# Antibody binding to ecarpholin S

The target is the basic phospholipase A2 homolog ecarpholin S from Echis carinatus: SVVELGKMIIQETGKSPFPSYTSYGCFCGGGERGPPLDATDRCCLAHSCCYDTLPDCSPKTDRYKYKRENGEIICENSTSCKKRICECDKAVAVCLRKNLNTYNKKYTYYPNFWCKGDIEKC

The starting antibody Fv, numbered sequentially along each chain: VH: QVQLVQSGAEVKKPGSSVKVSCKASGGSFSDTIISWVRQAPGQGLEYLGWIVPIHGYAKYNEKFKGRVTITADKSTSTAYMELSSLRSEDTAVYYCARQPLDEDVSGEPGYYWGQGTMVTVSS VL: DVVMTQSPLSLPVTLGQPASISCRSSQSLDAKLAGTLLYWFQQRPGQSPRRLIYKFPDFNSGVPDRFSGSGSGTDFTLKISRVEAEDVGVYYCMQLKHFPYTFGQGTKLEIK

Folding the sequences together gives this model.
Amino acid sequence: SVVELGKMIIQETGKSPFPSYTSYGCFCGGGERGPPLDATDRCCLAHSCCYDTLPDCSPKTDRYKYKRENGEIICENSTSCKKRICECDKAVAVCLRKNLNTYNKKYTYYPNFWCKGDIEKC
Amino acid sequence: QVQLVQSGAEVKKPGSSVKVSCKASGGSFSDTIISWVRQAPGQGLEYLGWIVPIHGYAKYNEKFKGRVTITADKSTSTAYMELSSLRSEDTAVYYCARQPLDEDVSGEPGYYWGQGTMVTVSS
Amino acid sequence: DVVMTQSPLSLPVTLGQPASISCRSSQSLDAKLAGTLLYWFQQRPGQSPRRLIYKFPDFNSGVPDRFSGSGSGTDFTLKISRVEAEDVGVYYCMQLKHFPYTFGQGTKLEIK
């Protein structure tokens, strides 16, 4: 759920998801038109695409469990939806961490109509 | 310490304009979001709009369309809110508030408010 | 606009007793990547508002641990486990998902 995702992002990046990632670039926060502005924005596009593979799951509300072993997130869940949601969330949290060095505050609160590319396809 | 200092109280006649300033000190200015909120006497809070100085985009509550202008001057670390065509129902305390564009969980999370500026509209 | 409805609007409480404030939104405040986009503010008499608790997953440092928040979607609760004299004031919830951002009507907490 959004609770586990938010905790993962904090643990990986040290940033609060709001405001740091909720309106970042073209895809962090729910935009559809590209191009993604930077590597951080590409993380969010990939996450949206990951959730799109789960049309019968409820990623925002379905709670799952995970643990850490030597810093790595381990998604151990009994249902397919919980495990697949956890893996999508793990992927974006790790991606955001890897790209902190290029995080740019000028892309925060970015108006969606500034994103003038085509609708991005997964 | 982050501080937001607003301009002093104003008494205005209906139909005139008011411009309230909000000067930031003790922190970064251009990489924040500056919000404007008002509170009529004895009433709740009402959001006017925001500006992000680093890219200059401002967004306005449609209720105030055409009457409110929000600007920022990065060189003086000062934001402004101008409200035109004043009416008696615009009598309120006007607050600016500041939040970082990215927020570090190890620091004091910011939504810092200025002291408020009383604007009284009377004939 | 998203309507934020607080209850109760007036909350007299005996010192040391618990208090609970409800906030309901007309639309879900759950957001991708961010959890729930809701803040709680306290406005002490004669002062500017200050942020107390922002929504999951994080609460502000410096807020006493007798304050807690819960909820998701459209229903949210701010709780004070033991009310102290310094807690007097008006409490507002604020949603930040749908512009224009909107506040609840406020709940006036008083010591009876």

Every structure and outcome here is a computed prediction, with no experiment behind it.

## The VL loops and CDR-H3

VL Asp30 only grazes target Lys60. Is VL D30Y likely to make the binder stickier?

No, it is predicted to be less sticky, so the starting design remains the incumbent, the best so far. The tyrosine lies against target Val2 and Val3 and hydrogen-bonds to the latter's backbone, but VL Lys32 loses its hydrogen bond to target Ser48. Accommodating the ring may displace CDR-L1.

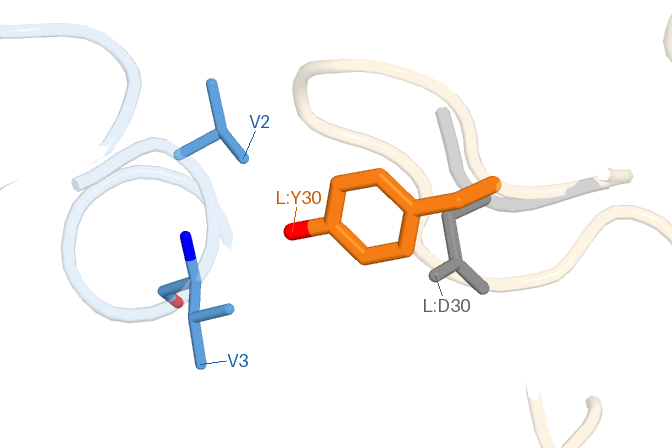
VL D30Y beside target Val2 and Val3, with the old side chain gray, the new one orange and target residues blue. Each close-up shows one of several predicted models, with close polar atoms joined by dashes; the discussion ignores those that don't recur across predictions.

VH Asp102 forms salt bridges with target Lys15 and Lys105, while VL Tyr101 brushes target Tyr109. How do VH D102E and VL Y101R affect the thermodynamic favourability of binding?

It is predicted to be about the same, and neither is kept. The glutamate preserves both bridges, as suits its unchanged charge. The arginine hydrogen-bonds to target Tyr109 without evident benefit.

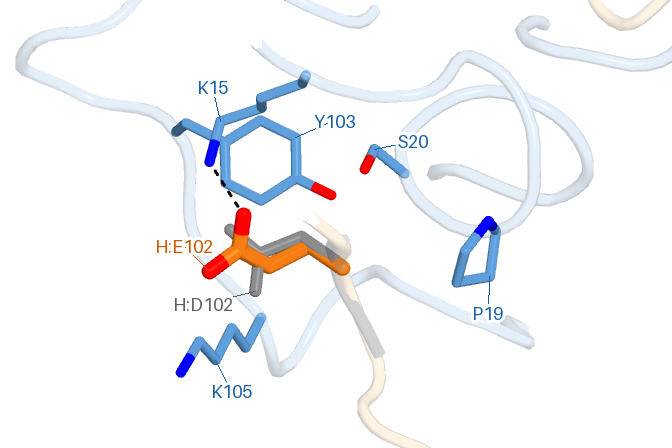
VH D102E among target Lys15, Pro19, Ser20, Tyr103 and Lys105.

VL Leu37 rests on target Phe18, and VL Phe56 on target Val3. Would you expect VL L37N with VL F56K to destabilise the complex?

No, predicted stability stays about level, and the incumbent stands. The asparagine still meets target Phe18, while the lysine finds no lasting partner, suggesting that the old ring's contact matters little.

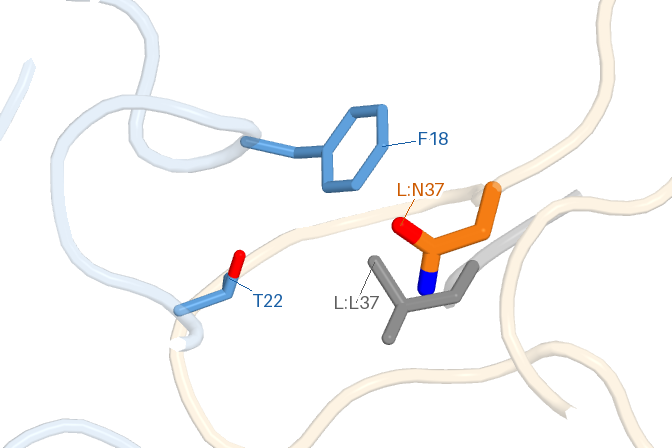
VL L37N with target Phe18 and Thr22.

VL Pro57 touches target Ile10. Relative to the incumbent, would VL P57Y be expected to raise or lower binding?

Neither: modelled binding hardly moves, and proline stays. The tyrosine spreads over target Gly6, Lys7, Ile10 and Pro17 and hydrogen-bonds to the Gly6 backbone. Losing proline's rigidity may offset the broader contact.

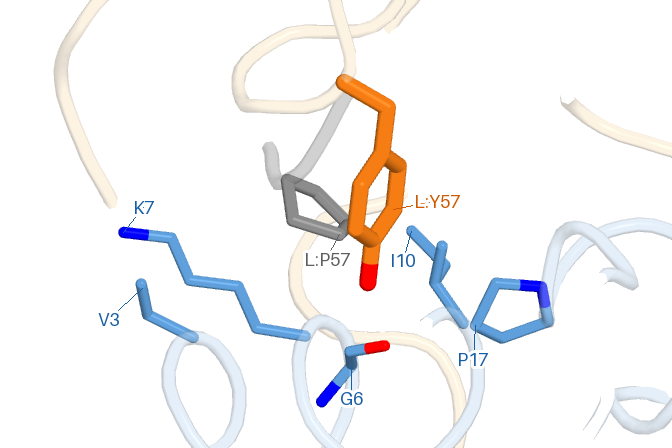
VL P57Y with target Val3, Gly6, Lys7, Ile10 and Pro17.

## CDR-H1, CDR-H3 and CDR-L1

VH Ile33, in CDR-H1, sits against target Tyr109. Does VH I33L undermine what the incumbent does well?

No, it is predicted to build on it, and this mutant becomes the incumbent. Leucine meets the same ring, and VH Gln99 gains a hydrogen bond to that tyrosine, although VH Asp102 fits less closely against target Lys15. Moving the side chain's branch outward may let the ring settle better.

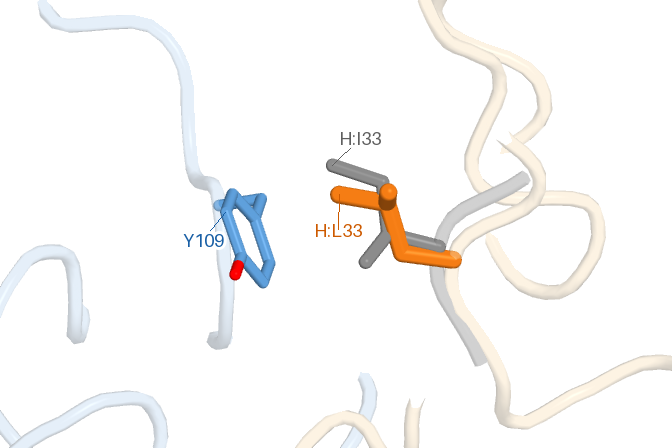
VH I33L beside target Tyr109.

VH Asp104 forms a salt bridge with target Lys15, and VL Leu33 nestles against target Ile9, Cys28 and Cys44. Suppose VH D104K and VL L33T were present. Would this be a poorer binder?

No, it is predicted to be about as good, and the incumbent stays. The bridge disappears, as does that between VH Asp102 and target Lys105. The threonine trades hydrophobic contacts for a hydrogen bond to the backbone of target Tyr21, which may partly compensate.

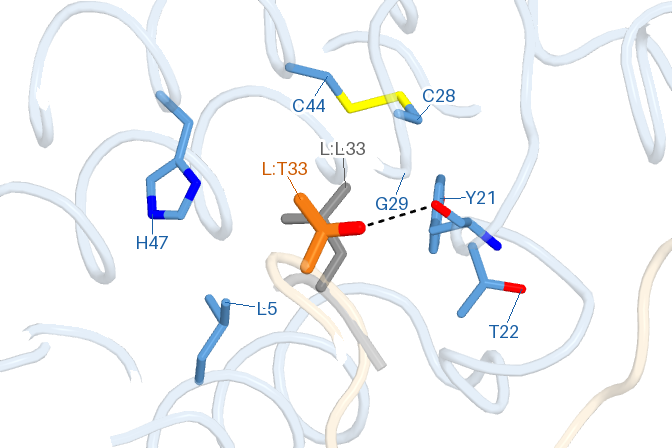
VL L33T near target Tyr21, Cys28 and Cys44.

VH Leu33 contacts target Tyr109, VH Gly107 has no regular partner, and VL Asp30 now touches target Val2. Are VH L33I, VH G107S and VL D30Y likely to make the binder stickier?

No, it is predicted to be less sticky, and all are dropped. The replaced positions keep their contact pattern, but the VH Gln99 bond to target Tyr109 and the VH Asp102 bridge to target Lys105 break. Undoing a helpful replacement and repeating an unhelpful one could explain this without implicating the serine.

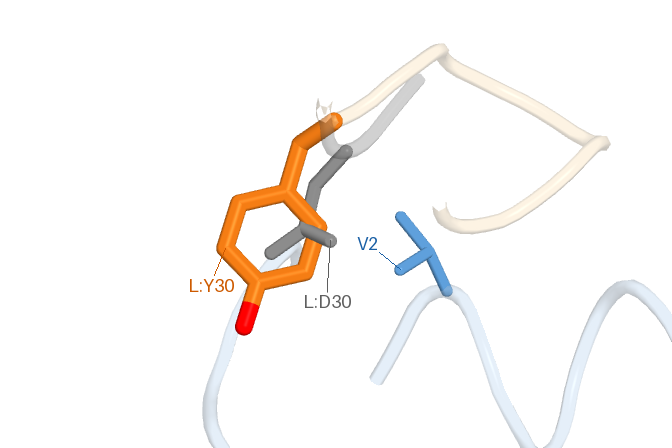
VL D30Y beside target Val2.

VH Asp102 pairs with target Lys15 and Lys105, and VL Leu37 leans on target Phe18. How do VH D102E and VL L37I affect the thermodynamic favourability of binding?

It goes up in the prediction, and both join the incumbent. Each keeps its partners, and VH Val105 now reaches target Lys15. A longer acid or reshaped hydrophobe may fit more comfortably, but neither can be credited alone.

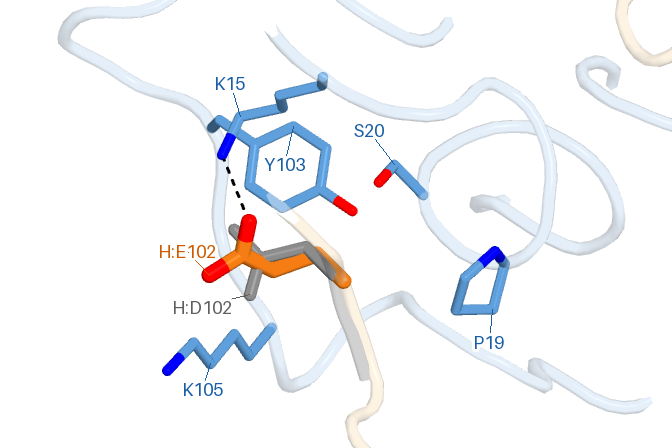
VH D102E with target Lys15, Pro19, Ser20, Tyr103 and Lys105.

## The rim of the interface

Neither VL Thr36 nor VL Phe56 consistently touches the target in this incumbent. Would you expect VL T36S with VL F56V to destabilise the complex?

No, the modelled complex is slightly stabilised, and both are carried forward. The smaller side chains also stay clear of the target, and VH Val105 loses touch with target Lys15. The contacts do not explain the gain.

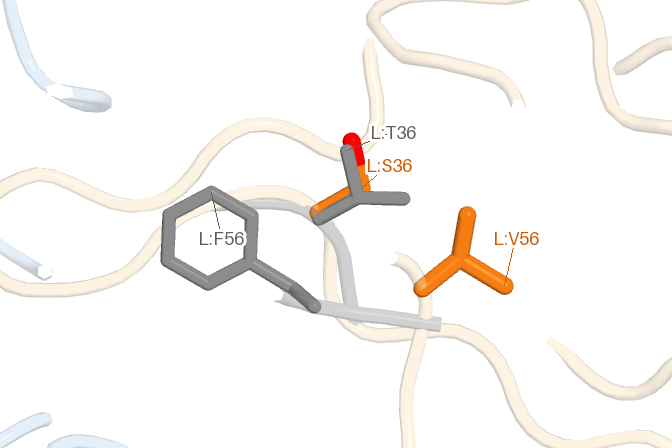
VL F56V and VL T36S, with no target residue close enough to draw.

VH Asp104 bridges to target Lys15, while VL Tyr101 scarcely reaches target Tyr109. Would VH D104L with VL Y101R be expected to raise or lower binding?

Neither: predicted binding is much the same, and the pair is set aside. The leucine only skims target Gly14 and Lys15, while the arginine hydrogen-bonds to target Tyr109. The new bond may balance the lost salt bridge.

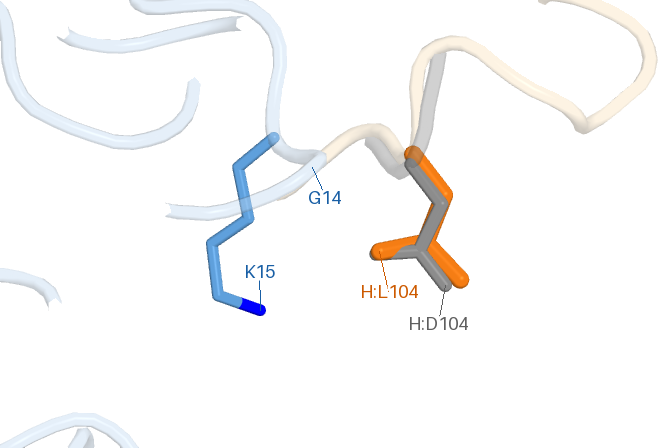
VH D104L near target Gly14 and Lys15.

VH Ala58, in CDR-H2, makes no lasting contact, and VL Asp30 lies against target Val2. Do VH A58T and VL D30L undermine the incumbent?

No, the mutant is predicted to keep pace, though it is not adopted. The threonine finds no partner, and the leucine keeps the target Val2 contact. That nonpolar match may be offset by loss of the VH Asp104 bridge to target Lys15.

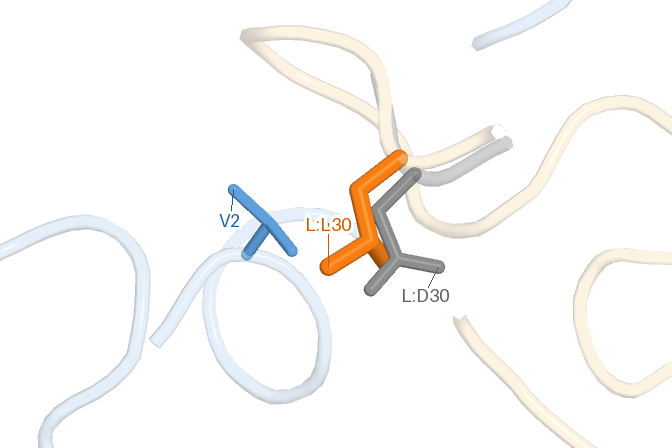
VL D30L beside target Val2.

VH Pro53 has no steady partner, and VL Tyr101 grazes target Tyr109. Suppose VH P53V and VL Y101R were present. Would this be a poorer binder?

No, it is computed to be about as good, and the incumbent holds. The valine stays off the target, and the arginine again bonds to target Tyr109. Any benefit may be cancelled as VH Asp104 loses its bridge to target Lys15 and VH Val105 leaves target Ser16.

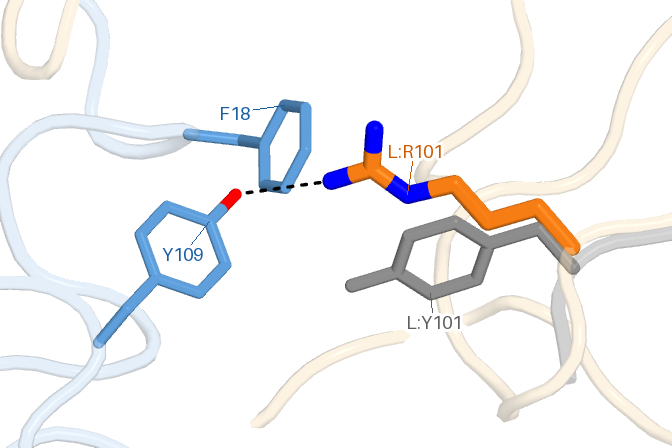
VL Y101R with target Phe18 and Tyr109.

VH Ala58 lacks a target contact, while VL Phe59, in CDR-L2, rests on target Ile10. Are VH A58T and VL F59Y likely to make the binder stickier?

No, the prediction is a less sticky binder, and neither is kept. The threonine remains unengaged, the tyrosine still meets target Ile10, and neighbouring CDR-L2 residues gain contacts. However, CDR-H3 loses a salt bridge to target Lys15 and a contact with target Ser16, so one loop may gain at another's expense.

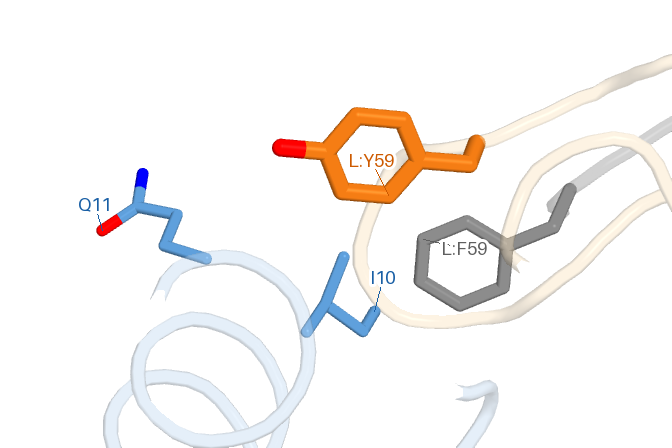
VL F59Y beside target Ile10 and Gln11.

VH Asp104 pairs with target Lys15, VH Gly107 has no regular contact, and VL Tyr101 brushes target Tyr109. How do VH D104L, VH G107S and VL Y101R affect the thermodynamic favourability of binding?

It is predicted to rise slightly, making this mutant the incumbent. As before, the leucine gives up the bridge and the arginine bonds to target Tyr109. That pair was neutral on the same incumbent, so the serine appears to tip the balance. Having no steady target contact, it may act by restraining CDR-H3.

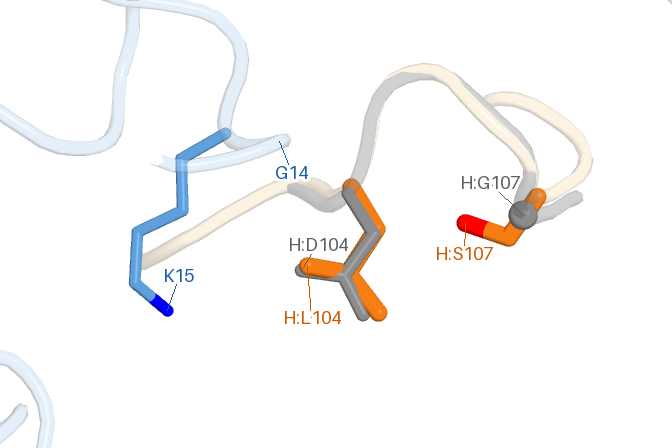
VH D104L and VH G107S near target Gly14 and Lys15.

## The loops facing the target's N-terminal region

VL Asp30 touches target Val2, and VL Ile37 touches target Phe18. Would you expect VL D30V with VL I37L to destabilise the complex?

No, predicted stability is about the same, and the incumbent stays. Both positions keep their partners, suggesting that they tolerate different aliphatic shapes. VH Glu102 loses its bridge to target Lys105, perhaps balanced by new contacts along target Lys15 to Pro17.

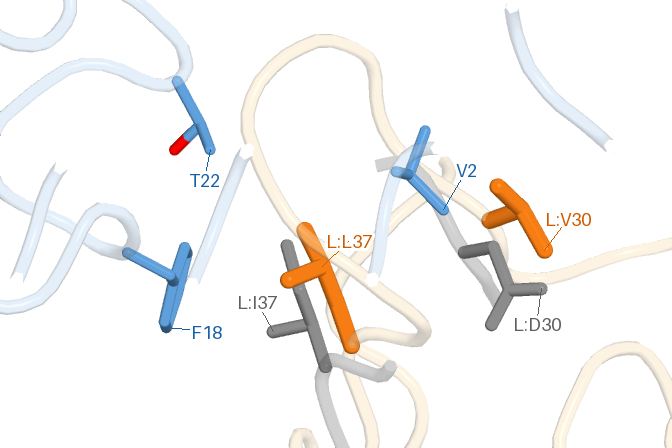
VL I37L and VL D30V with target Val2, Phe18 and Thr22.

VL Asp30 still meets target Val2, while VL Phe59 now lacks a steady contact. Would VL D30L with VL F59Y be expected to raise or lower binding?

They are predicted to raise it slightly, and both are kept. The leucine only grazes target Val2, the tyrosine reaches target Ile10, and VL Lys55 settles against target Phe18. CDR-L2 may sit better, although this tyrosine also appeared in a poorer mutant, so any benefit seems to depend on context.

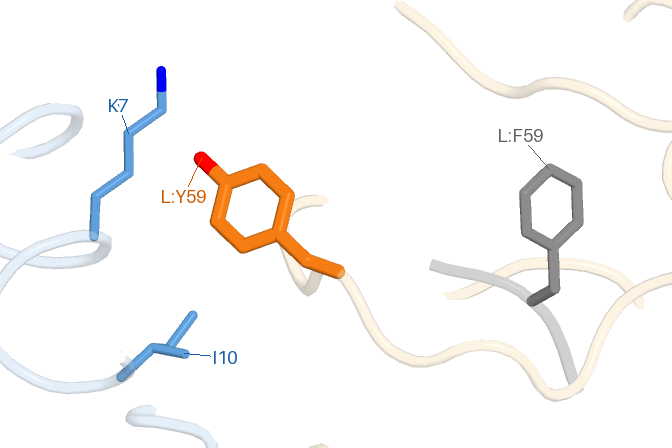
VL F59Y beside target Lys7 and Ile10.

VH Glu102 bridges to target Lys15 and touches target Ser20, Tyr103 and Lys105, while VL Tyr59 rests on target Ile10. Do VH E102D and VL Y59F undermine the incumbent?

No, the mutant is predicted to keep pace, without replacing it. The aspartate retains the bridge and hydrogen-bonds to target Ser20, which may compensate for the phenylalanine slipping off target Ile10.

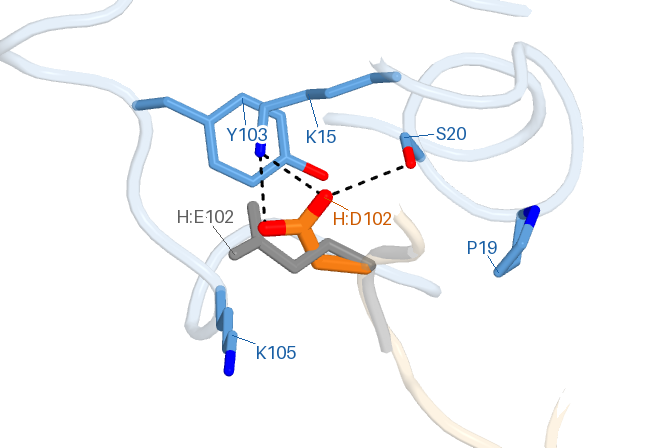
VH E102D among target Lys15, Pro19, Ser20, Tyr103 and Lys105.

## The whole interface

The best design carries I33L, D102E, D104L and G107S in VH, and D30L, T36S, L37I, F56V, F59Y and Y101R in VL. It is predicted to be far better than the start, with a confidently modelled interface.

Its sequence: VH: QVQLVQSGAEVKKPGSSVKVSCKASGGSFSDTLISWVRQAPGQGLEYLGWIVPIHGYAKYNEKFKGRVTITADKSTSTAYMELSSLRSEDTAVYYCARQPLEELVSSEPGYYWGQGTMVTVSS VL: DVVMTQSPLSLPVTLGQPASISCRSSQSLLAKLAGSILYWFQQRPGQSPRRLIYKVPDYNSGVPDRFSGSGSGTDFTLKISRVEAEDVGVYYCMQLKHFPRTFGQGTKLEIK

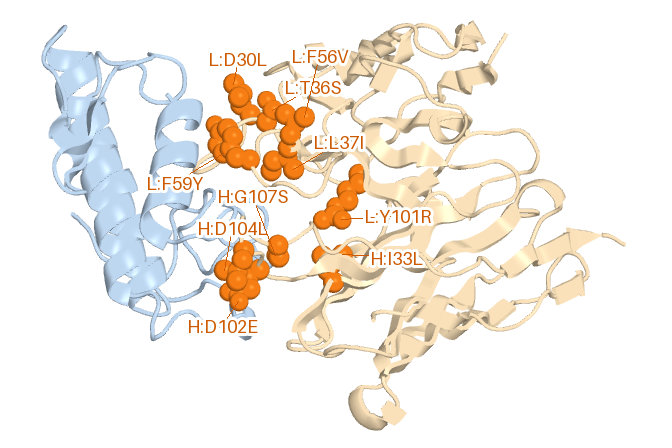
The final complex, with the target pale blue, the binder pale orange and side chains that differ from the start as orange spheres.

Around target Tyr109, the predictions favour a hydrophobic cradle of VH Leu33, Trp50, Val52 and Leu101, with hydrogen bonds from VH Gln99 and VL Arg101. Leucine over isoleucine at VH 33 is the clearest single gain. Nearby, aromatic VH His55 and Tyr57 cover target Trp114.

For the target's lysines, they favour acids: VH Asp31 at Lys105, and either glutamate or aspartate at VH 102 for Lys15. The acid at VH 104 appears dispensable. VH Glu103 and Val105 hold target Ser16 and Gly14 through backbone hydrogen bonds. Target Phe18 is surrounded by the largely nonpolar VL Ile37, Tyr39 and Leu96, though VL 37 tolerates some variety.

The predictions argue against tyrosine at VL 30, where aliphatic residues are accepted, and against combining VH A58T with VL F59Y. Overall, they favour modest changes of shape that preserve the central contacts over large rings added simply to touch more of the target.